# Recognition of a bacterial cysteine hydrolase by a nanobody

The target is a bacterial cysteine hydrolase: MTDTALLIIDVQVAIVTGAYREAEVLAAISDMAGRARAAGTPVIYLQHGEDSYEPMRRGAAGWAIHPEVAPHEGDTVIEKTASDGFYQTGLADQIARLGVRRLVICGLQTEFCVDATARAAISHGFDVVLASDAHTTGDAVSPAETTIRHHNYALGHLAHPDHRILVRPSAQIEFVHAGNLG

The starting nanobody, numbered sequentially like the target, is: QVQLQESGGGLVQPGGSLRLSCAASGFTSNFKSMNWVRQAPGEGREWVSSIFSGGSLTYYADSVKGRFTIARDNVKNTLYLLMDSLKSDDTAVYYCARLDGLGLRFEEEHFSWGQGTQVTVSS

Structure prediction before any mutation:
Amino acid sequence: MTDTALLIIDVQVAIVTGAYREAEVLAAISDMAGRARAAGTPVIYLQHGEDSYEPMRRGAAGWAIHPEVAPHEGDTVIEKTASDGFYQTGLADQIARLGVRRLVICGLQTEFCVDATARAAISHGFDVVLASDAHTTGDAVSPAETTIRHHNYALGHLAHPDHRILVRPSAQIEFVHAGNLG
Amino acid sequence: QVQLQESGGGLVQPGGSLRLSCAASGFTSNFKSMNWVRQAPGEGREWVSSIFSGGSLTYYADSVKGRFTIARDNVKNTLYLLMDSLKSDDTAVYYCARLDGLGLRFEEEHFSWGQGTQVTVSS
């Protein structure tokens, strides 16, 4: 049993398309997922849906999890409809049932679902490691690169008396074999 | 504020073709998708087609698939809808709608809308 899970947020065809450094972020997530599975670390996907917009309708091609990071047998997929991945989902119960105390977070979009879910995680009593190079977004008010850099800084400096978000490059995040953690 | 202006509508016979254009001006640098939405008299708005910011990912409503083609000219910042094999059921006001890359809310207020262009398919 491990105290860590990998949480992959909204890495879906329509959401990923056109994102800043799309190919590199997909590769980083795929690498972490492979290393997590090899170590027995639970891999959990969040999949965002929106019935009012056809490309994001449940079952549409754009709604699908991107094939480069497709779930394997044994992975968990949790559907959501809010930016906060804990809102009206089974995520908190699933993580608690697994004995997980720490989430490694990656995915899309940096300033929306990644931000909201990382903040909610520490409020739910989990520690977070944000994979600094494995979340991304598009240009909006700011260029995507600026938004990513800002959130790595801001999320890494949130004040919380009991829990925190550590920000680490994906290659430096280690997934330990579950048997060694006790 | 981005401004969207549609053109190219008109009267056409069943089986005919039209090309709609949507010119974007103002703050036009970033978007998640560009969309065509239509509204027949007395009905709600019906999504028709989308093209995402990379340009290669396109989507069509089942009712128009194989007959309509969405395309974008990045140099002119213009969205197109090429409509072939038009039917009387295609009669509607056609709106261009832009979705910015702000979150995953897809309600009407999250799009910038044009004024619309009338397409009438009648013998």

All structures and binding outcomes described here are computed predictions, not experimental measurements.

## The aromatic residues of CDR2

The first design, Y59R in CDR2, is predicted to bind more weakly than the start, which remains the parent (the best design so far). The binder's Tyr59 lies against target Pro55 and Gly62 and hydrogen-bonds to the Gly62 backbone. The mutant cannot be placed reliably on the target, perhaps because a flexible, charged chain covers this surface less well than a ring.

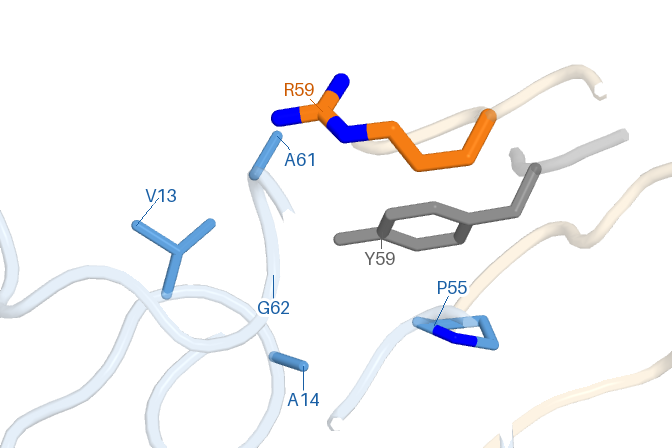
Y59R near target Pro55 and Gly62, with the old side chain in gray, the new one in orange and target residues in blue. Throughout, dashed lines are the polar contacts of just the one model drawn; the description keeps to bonds found in a majority of the models.

Combining N30S in CDR1 with F52R in CDR2 is expected to hurt greatly. In the parent, Asn30 touches target Asp139, while Phe52 sits among target Ala14, Tyr53 and Pro55. No dependable complex emerges for the mutant. Burying a charge in that largely nonpolar patch is a plausible cause, although the two mutations are not separated.

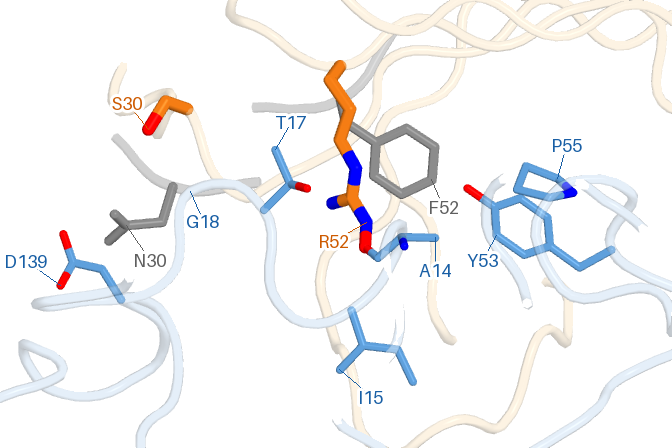
F52R and N30S, with target Ala14, Tyr53, Pro55 and Asp139.

## CDR3 and its neighboring loops

F52M together with L102Y in CDR3 comes out behind in the prediction. The binder gives up the ring beside target Tyr53 and enlarges the leucine that meets target Phe112 and Ala140. The resulting binding geometry is uncertain, and either mutation could be responsible.

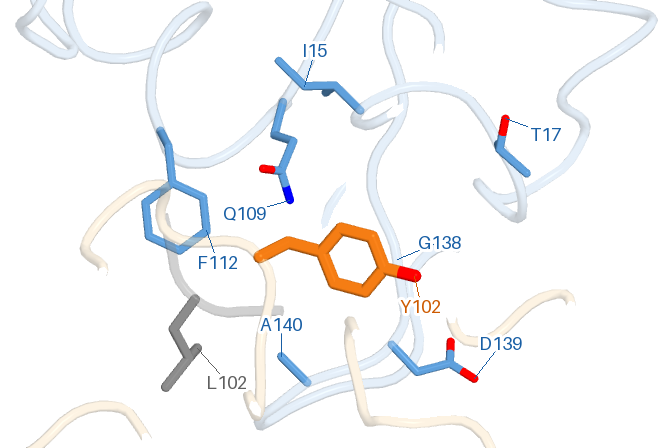
L102Y beside target Phe112 and Ala140.

L102K leaves predicted binding about the same and is not retained. Lysine reaches target Phe112 and Ala140 just as leucine does, so its hydrocarbon stem may be an adequate substitute.

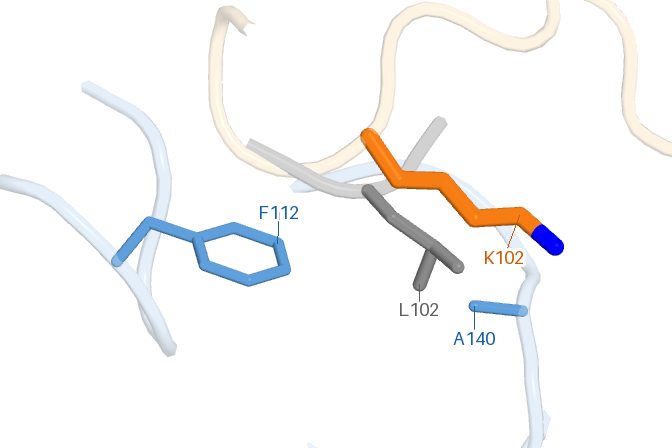
L102K with target Phe112 and Ala140.

Further along CDR3, F106N is computed to be unfavorable. The parent's Phe106 rests against target Glu50, Tyr53 and Met56. The mutant has no well-defined placement, and a small polar amide probably cannot replace the ring's broad surface.

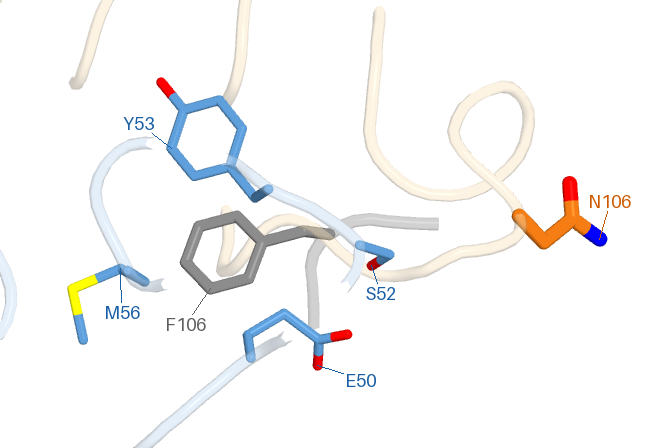
F106N overlaid on the parent's pose, near target Glu50, Tyr53 and Met56.

A design with N35V in CDR1 and L104Y in CDR3 is predicted to bind more weakly. The binder's Asn35 hydrogen-bonds to target Tyr53, and its Leu104 nestles among target Ile15, His48 and Cys113. Valine cannot make that bond and tyrosine may crowd the leucine's site, but without a reliable complex neither explanation is established.

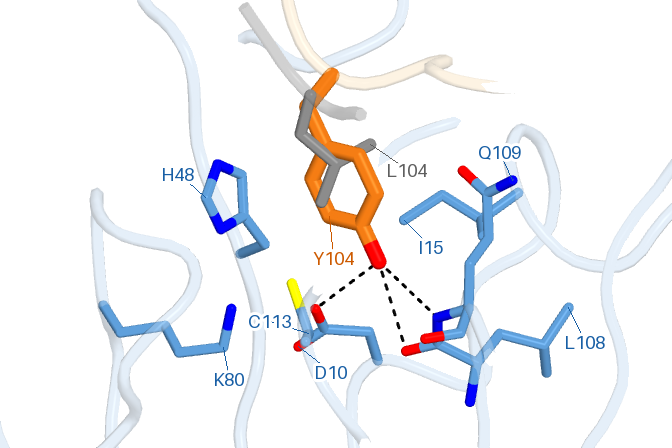
L104Y among target Ile15, His48 and Cys113.

With L57F in CDR2 and F106Y in CDR3, the design comes out far ahead in the prediction and becomes the parent. Where Leu57 reaches target Val13 and Thr17, Phe57 also covers Ala14, Ala61 and Gly62. The binder's Tyr106 keeps the same partners as its predecessor.

Elsewhere, binder Lys32 gains a hydrogen bond to the target's Ala14 backbone and contact with Ile15. Framework Trp47 trades target Pro55 for Tyr53, and binder Tyr59 lets go of target Gly62. The wider nonpolar footprint of Phe57 is an attractive explanation, but the gain belongs to the pair.

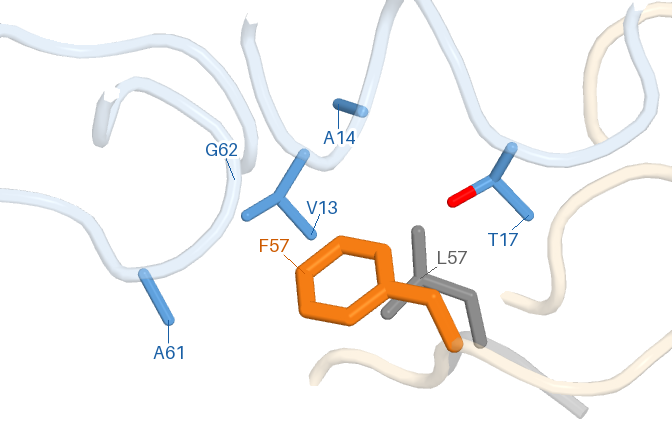
L57F with target Val13, Ala14, Thr17, Ala61 and Gly62.

On this new parent, F57G with G103S in CDR3 is expected to hurt. Removing the ring leaves only a glancing contact with target Thr17, and the recent gains at binder Lys32 and Trp47 disappear. The new Ser103 meets target Phe112, apparently without making up for these losses.

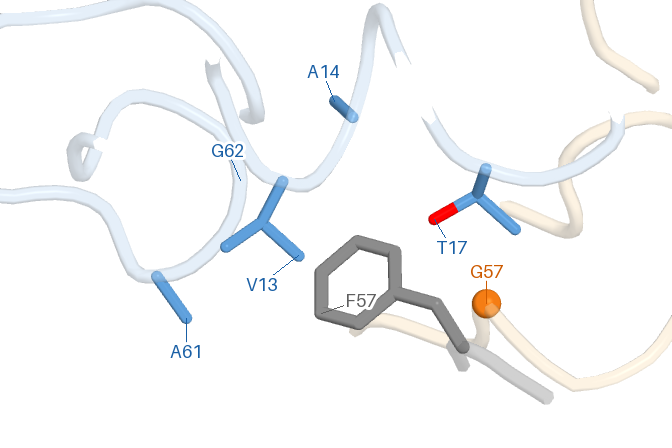
F57G beside target Val13, Ala14, Thr17, Ala61 and Gly62.

G103F alone is computed to be unfavorable. The parent's Gly103 only grazes target Gln109 and Phe112. Phenylalanine makes fuller contact with Gln109, but the adjacent binder Leu104 leaves target Ile15 and His48 for Phe112. The added ring thus seems to unseat its neighbor.

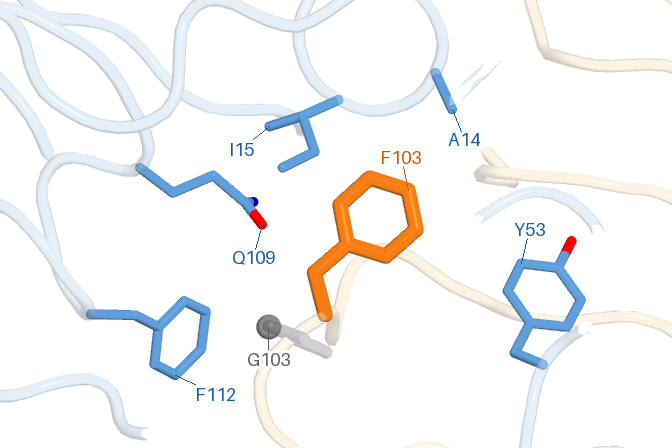
G103F near target Ile15, Gln109 and Phe112.

The Y106K design is predicted to bind much more weakly. It loses the ring that lies against target Glu50, Tyr53 and Met56, and its position on the target becomes uncertain. Together with F106N, this suggests that the site needs aromatic surface, which a possible charge pairing with Glu50 cannot replace.

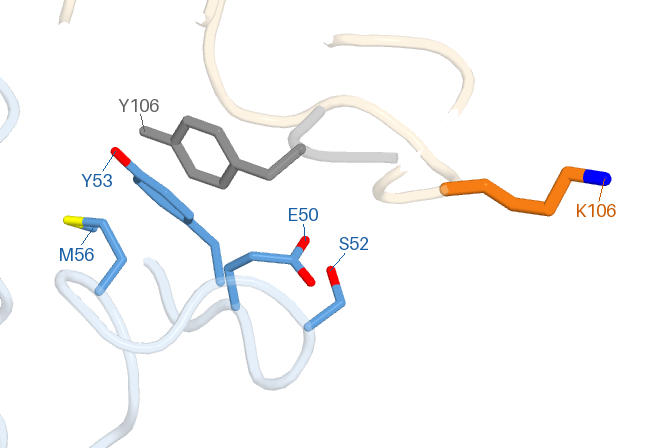
Y106K superimposed on the parent's pose, with target Glu50, Tyr53 and Met56.

Pairing S33L in CDR1 with L102Y puts the design far behind in the prediction. The parent's Ser33 hydrogen-bonds to target Tyr53, whereas its Leu102 now only brushes target Phe112. Losing the serine hydroxyl may be costly, but no trustworthy complex is obtained, and L102Y, untested alone, may contribute.

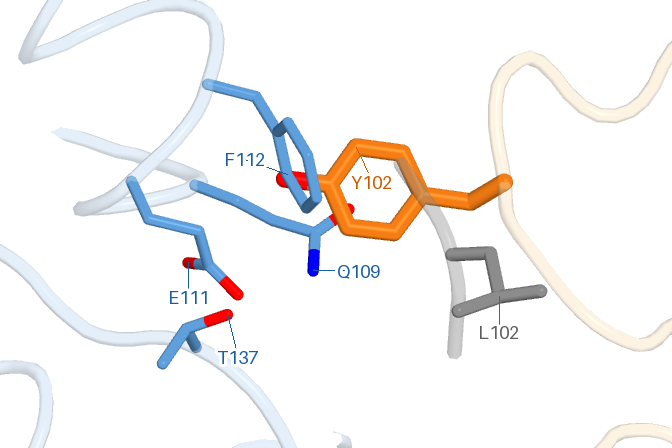
L102Y laid onto the parent's pose, near target Gln109 and Phe112.

## Around target Pro55 and Gln109

Y59W is expected to help, and it is carried forward into a new parent. Tryptophan lies against target Glu54 and Pro55, as the binder's Tyr59 does by this stage. The unchanged partners do not explain the gain, though the larger ring may cover them more fully.

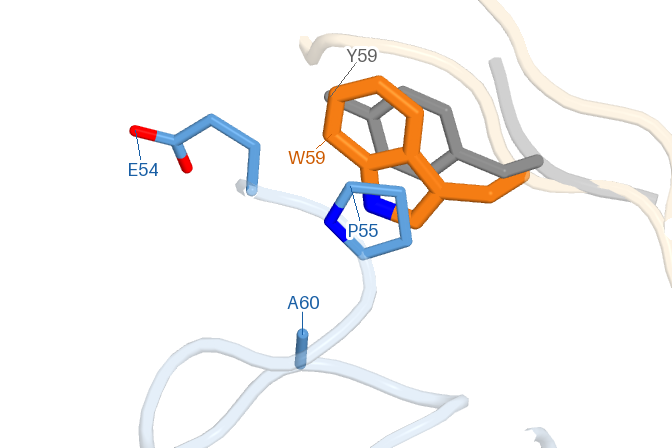
Y59W with target Glu54, Pro55 and Ala60.

L102Q is computed to be roughly neutral, so leucine stays. In this parent, Leu102 contacts target Phe112 and Gly138, and its backbone hydrogen-bonds to target Gln109. Glutamine adds a side-chain bond to Gln109 but loses Gly138. An extra hydrogen bond need not be a net gain, since polar groups must shed water to form it.

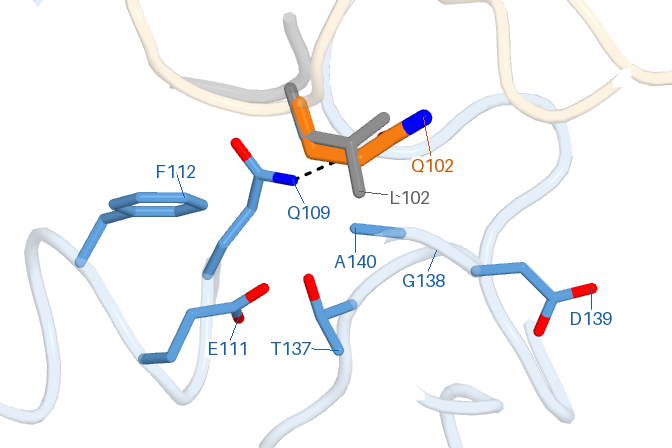
L102Q beside target Gln109, Phe112 and Gly138.

Weaker binding is predicted for S50G in CDR2 combined with G103Y. The binder's Ser50 lightly touches target Tyr53 and Pro55, and neither new residue holds a steady contact. Binder Leu102 loses its Gln109 bond and Gly138 contact while taking over target Ile15 from Leu104. This suggests a disturbed CDR3, despite a new bond from the binder's Tyr106 backbone to target Ser52.

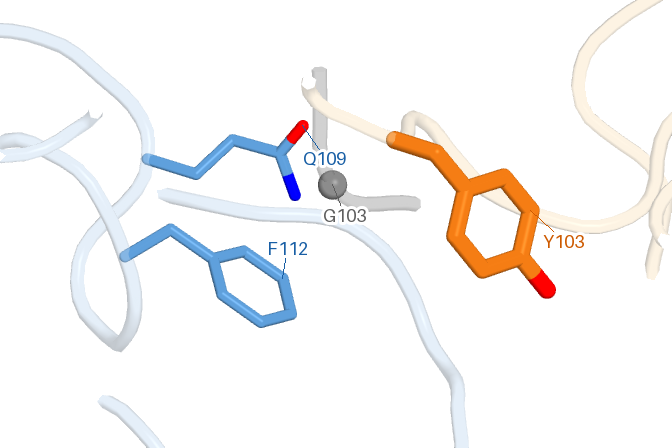
G103Y near target Gln109 and Phe112.

## The Val13 patch of the target and the CDR3 loop

F57M comes out behind the parent in the prediction. Methionine retains target Val13, Ala14 and Gly62 but misses Thr17 and Ala61. This single mutation suggests that the ring's breadth and rigidity matter beyond hydrophobicity alone.

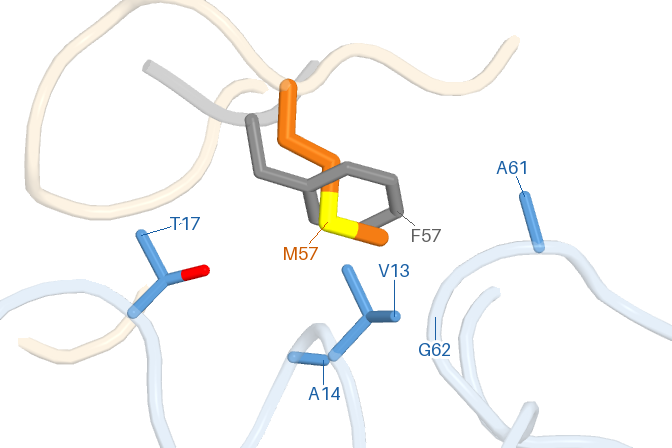
F57M with target Val13, Ala14, Thr17, Ala61 and Gly62.

F57N with W59L is computed to be strongly unfavorable. Of the ring's partners, Asn57 keeps only target Thr17, to which it hydrogen-bonds, while Leu59 touches target Ala61 instead of Glu54 and Pro55. Binder Asn35, Trp47 and Phe52 also lose their packing against target Tyr53, so removing both rings appears to loosen the wider interface.

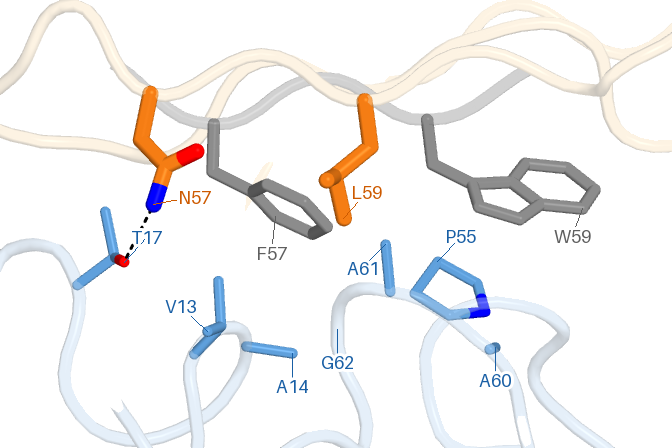
F57N and W59L, with target Val13, Thr17, Pro55 and Ala61.

G103V is expected to hurt. Valine finds no lasting partner, and the neighboring binder Leu102 loses both its backbone bond to target Gln109 and its contact with Gly138. Every design that replaces Gly103 falls behind, which suggests that the loop depends on glycine's small size or backbone freedom.

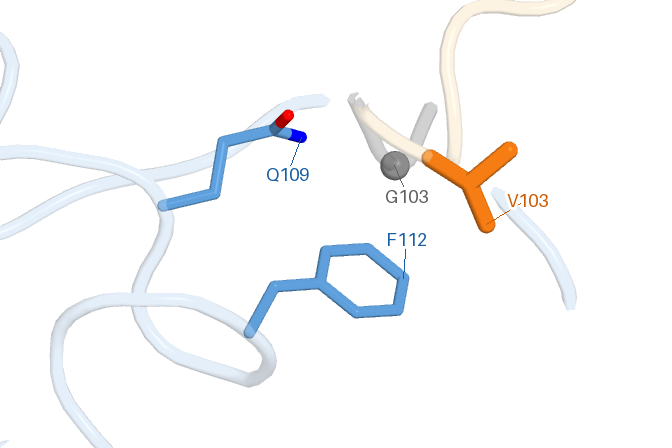
G103V beside target Gln109 and Phe112.

## The interface as a whole

The best design carries L57F, Y59W and F106Y and is predicted to bind far more tightly than the start, with a confidently modelled interface: QVQLQESGGGLVQPGGSLRLSCAASGFTSNFKSMNWVRQAPGEGREWVSSIFSGGSFTWYADSVKGRFTIARDNVKNTLYLLMDSLKSDDTAVYYCARLDGLGLRYEEEHFSWGQGTQVTVSS

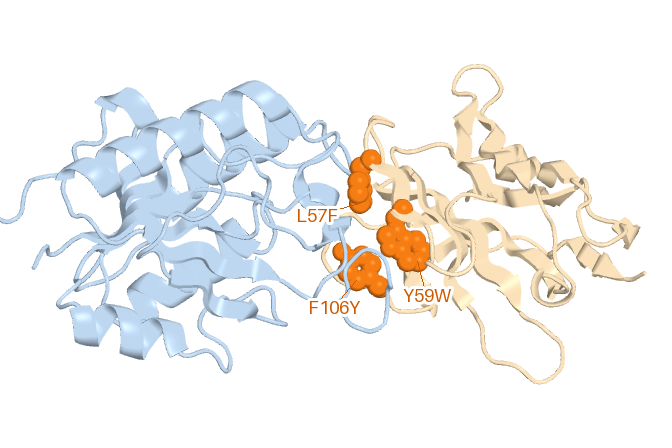
The final complex, with the target in pale blue, the binder in pale orange and the side chains from L57F, Y59W and F106Y as orange spheres.

The predictions favor a binder that presents broad aromatic surfaces. In CDR2, Phe57 spans the target patch from Val13 and Ala14 to Ala61 and Gly62, Trp59 covers target Glu54 and Pro55, and Phe52 bridges target Ala14 and Tyr53. That tyrosine is a hub, enclosed also by binder Trp47, Tyr106 and Phe111 and hydrogen-bonded by the binder's small polar Ser33 and Asn35.

In CDR3, the predictions favor a ring at 106, glycine at 103, and Leu104 seated against target Ile15 and His48. Position 102 is more permissive, accepting leucine, lysine or glutamine, although both designs with tyrosine there fall behind. The changes to avoid are nonaromatic replacements at 52, 57, 59 and 106, especially charged or small polar ones, and added bulk at 103. The evidence for positions 33, 35, 52 and 104 is less direct, since each is mutated only alongside another.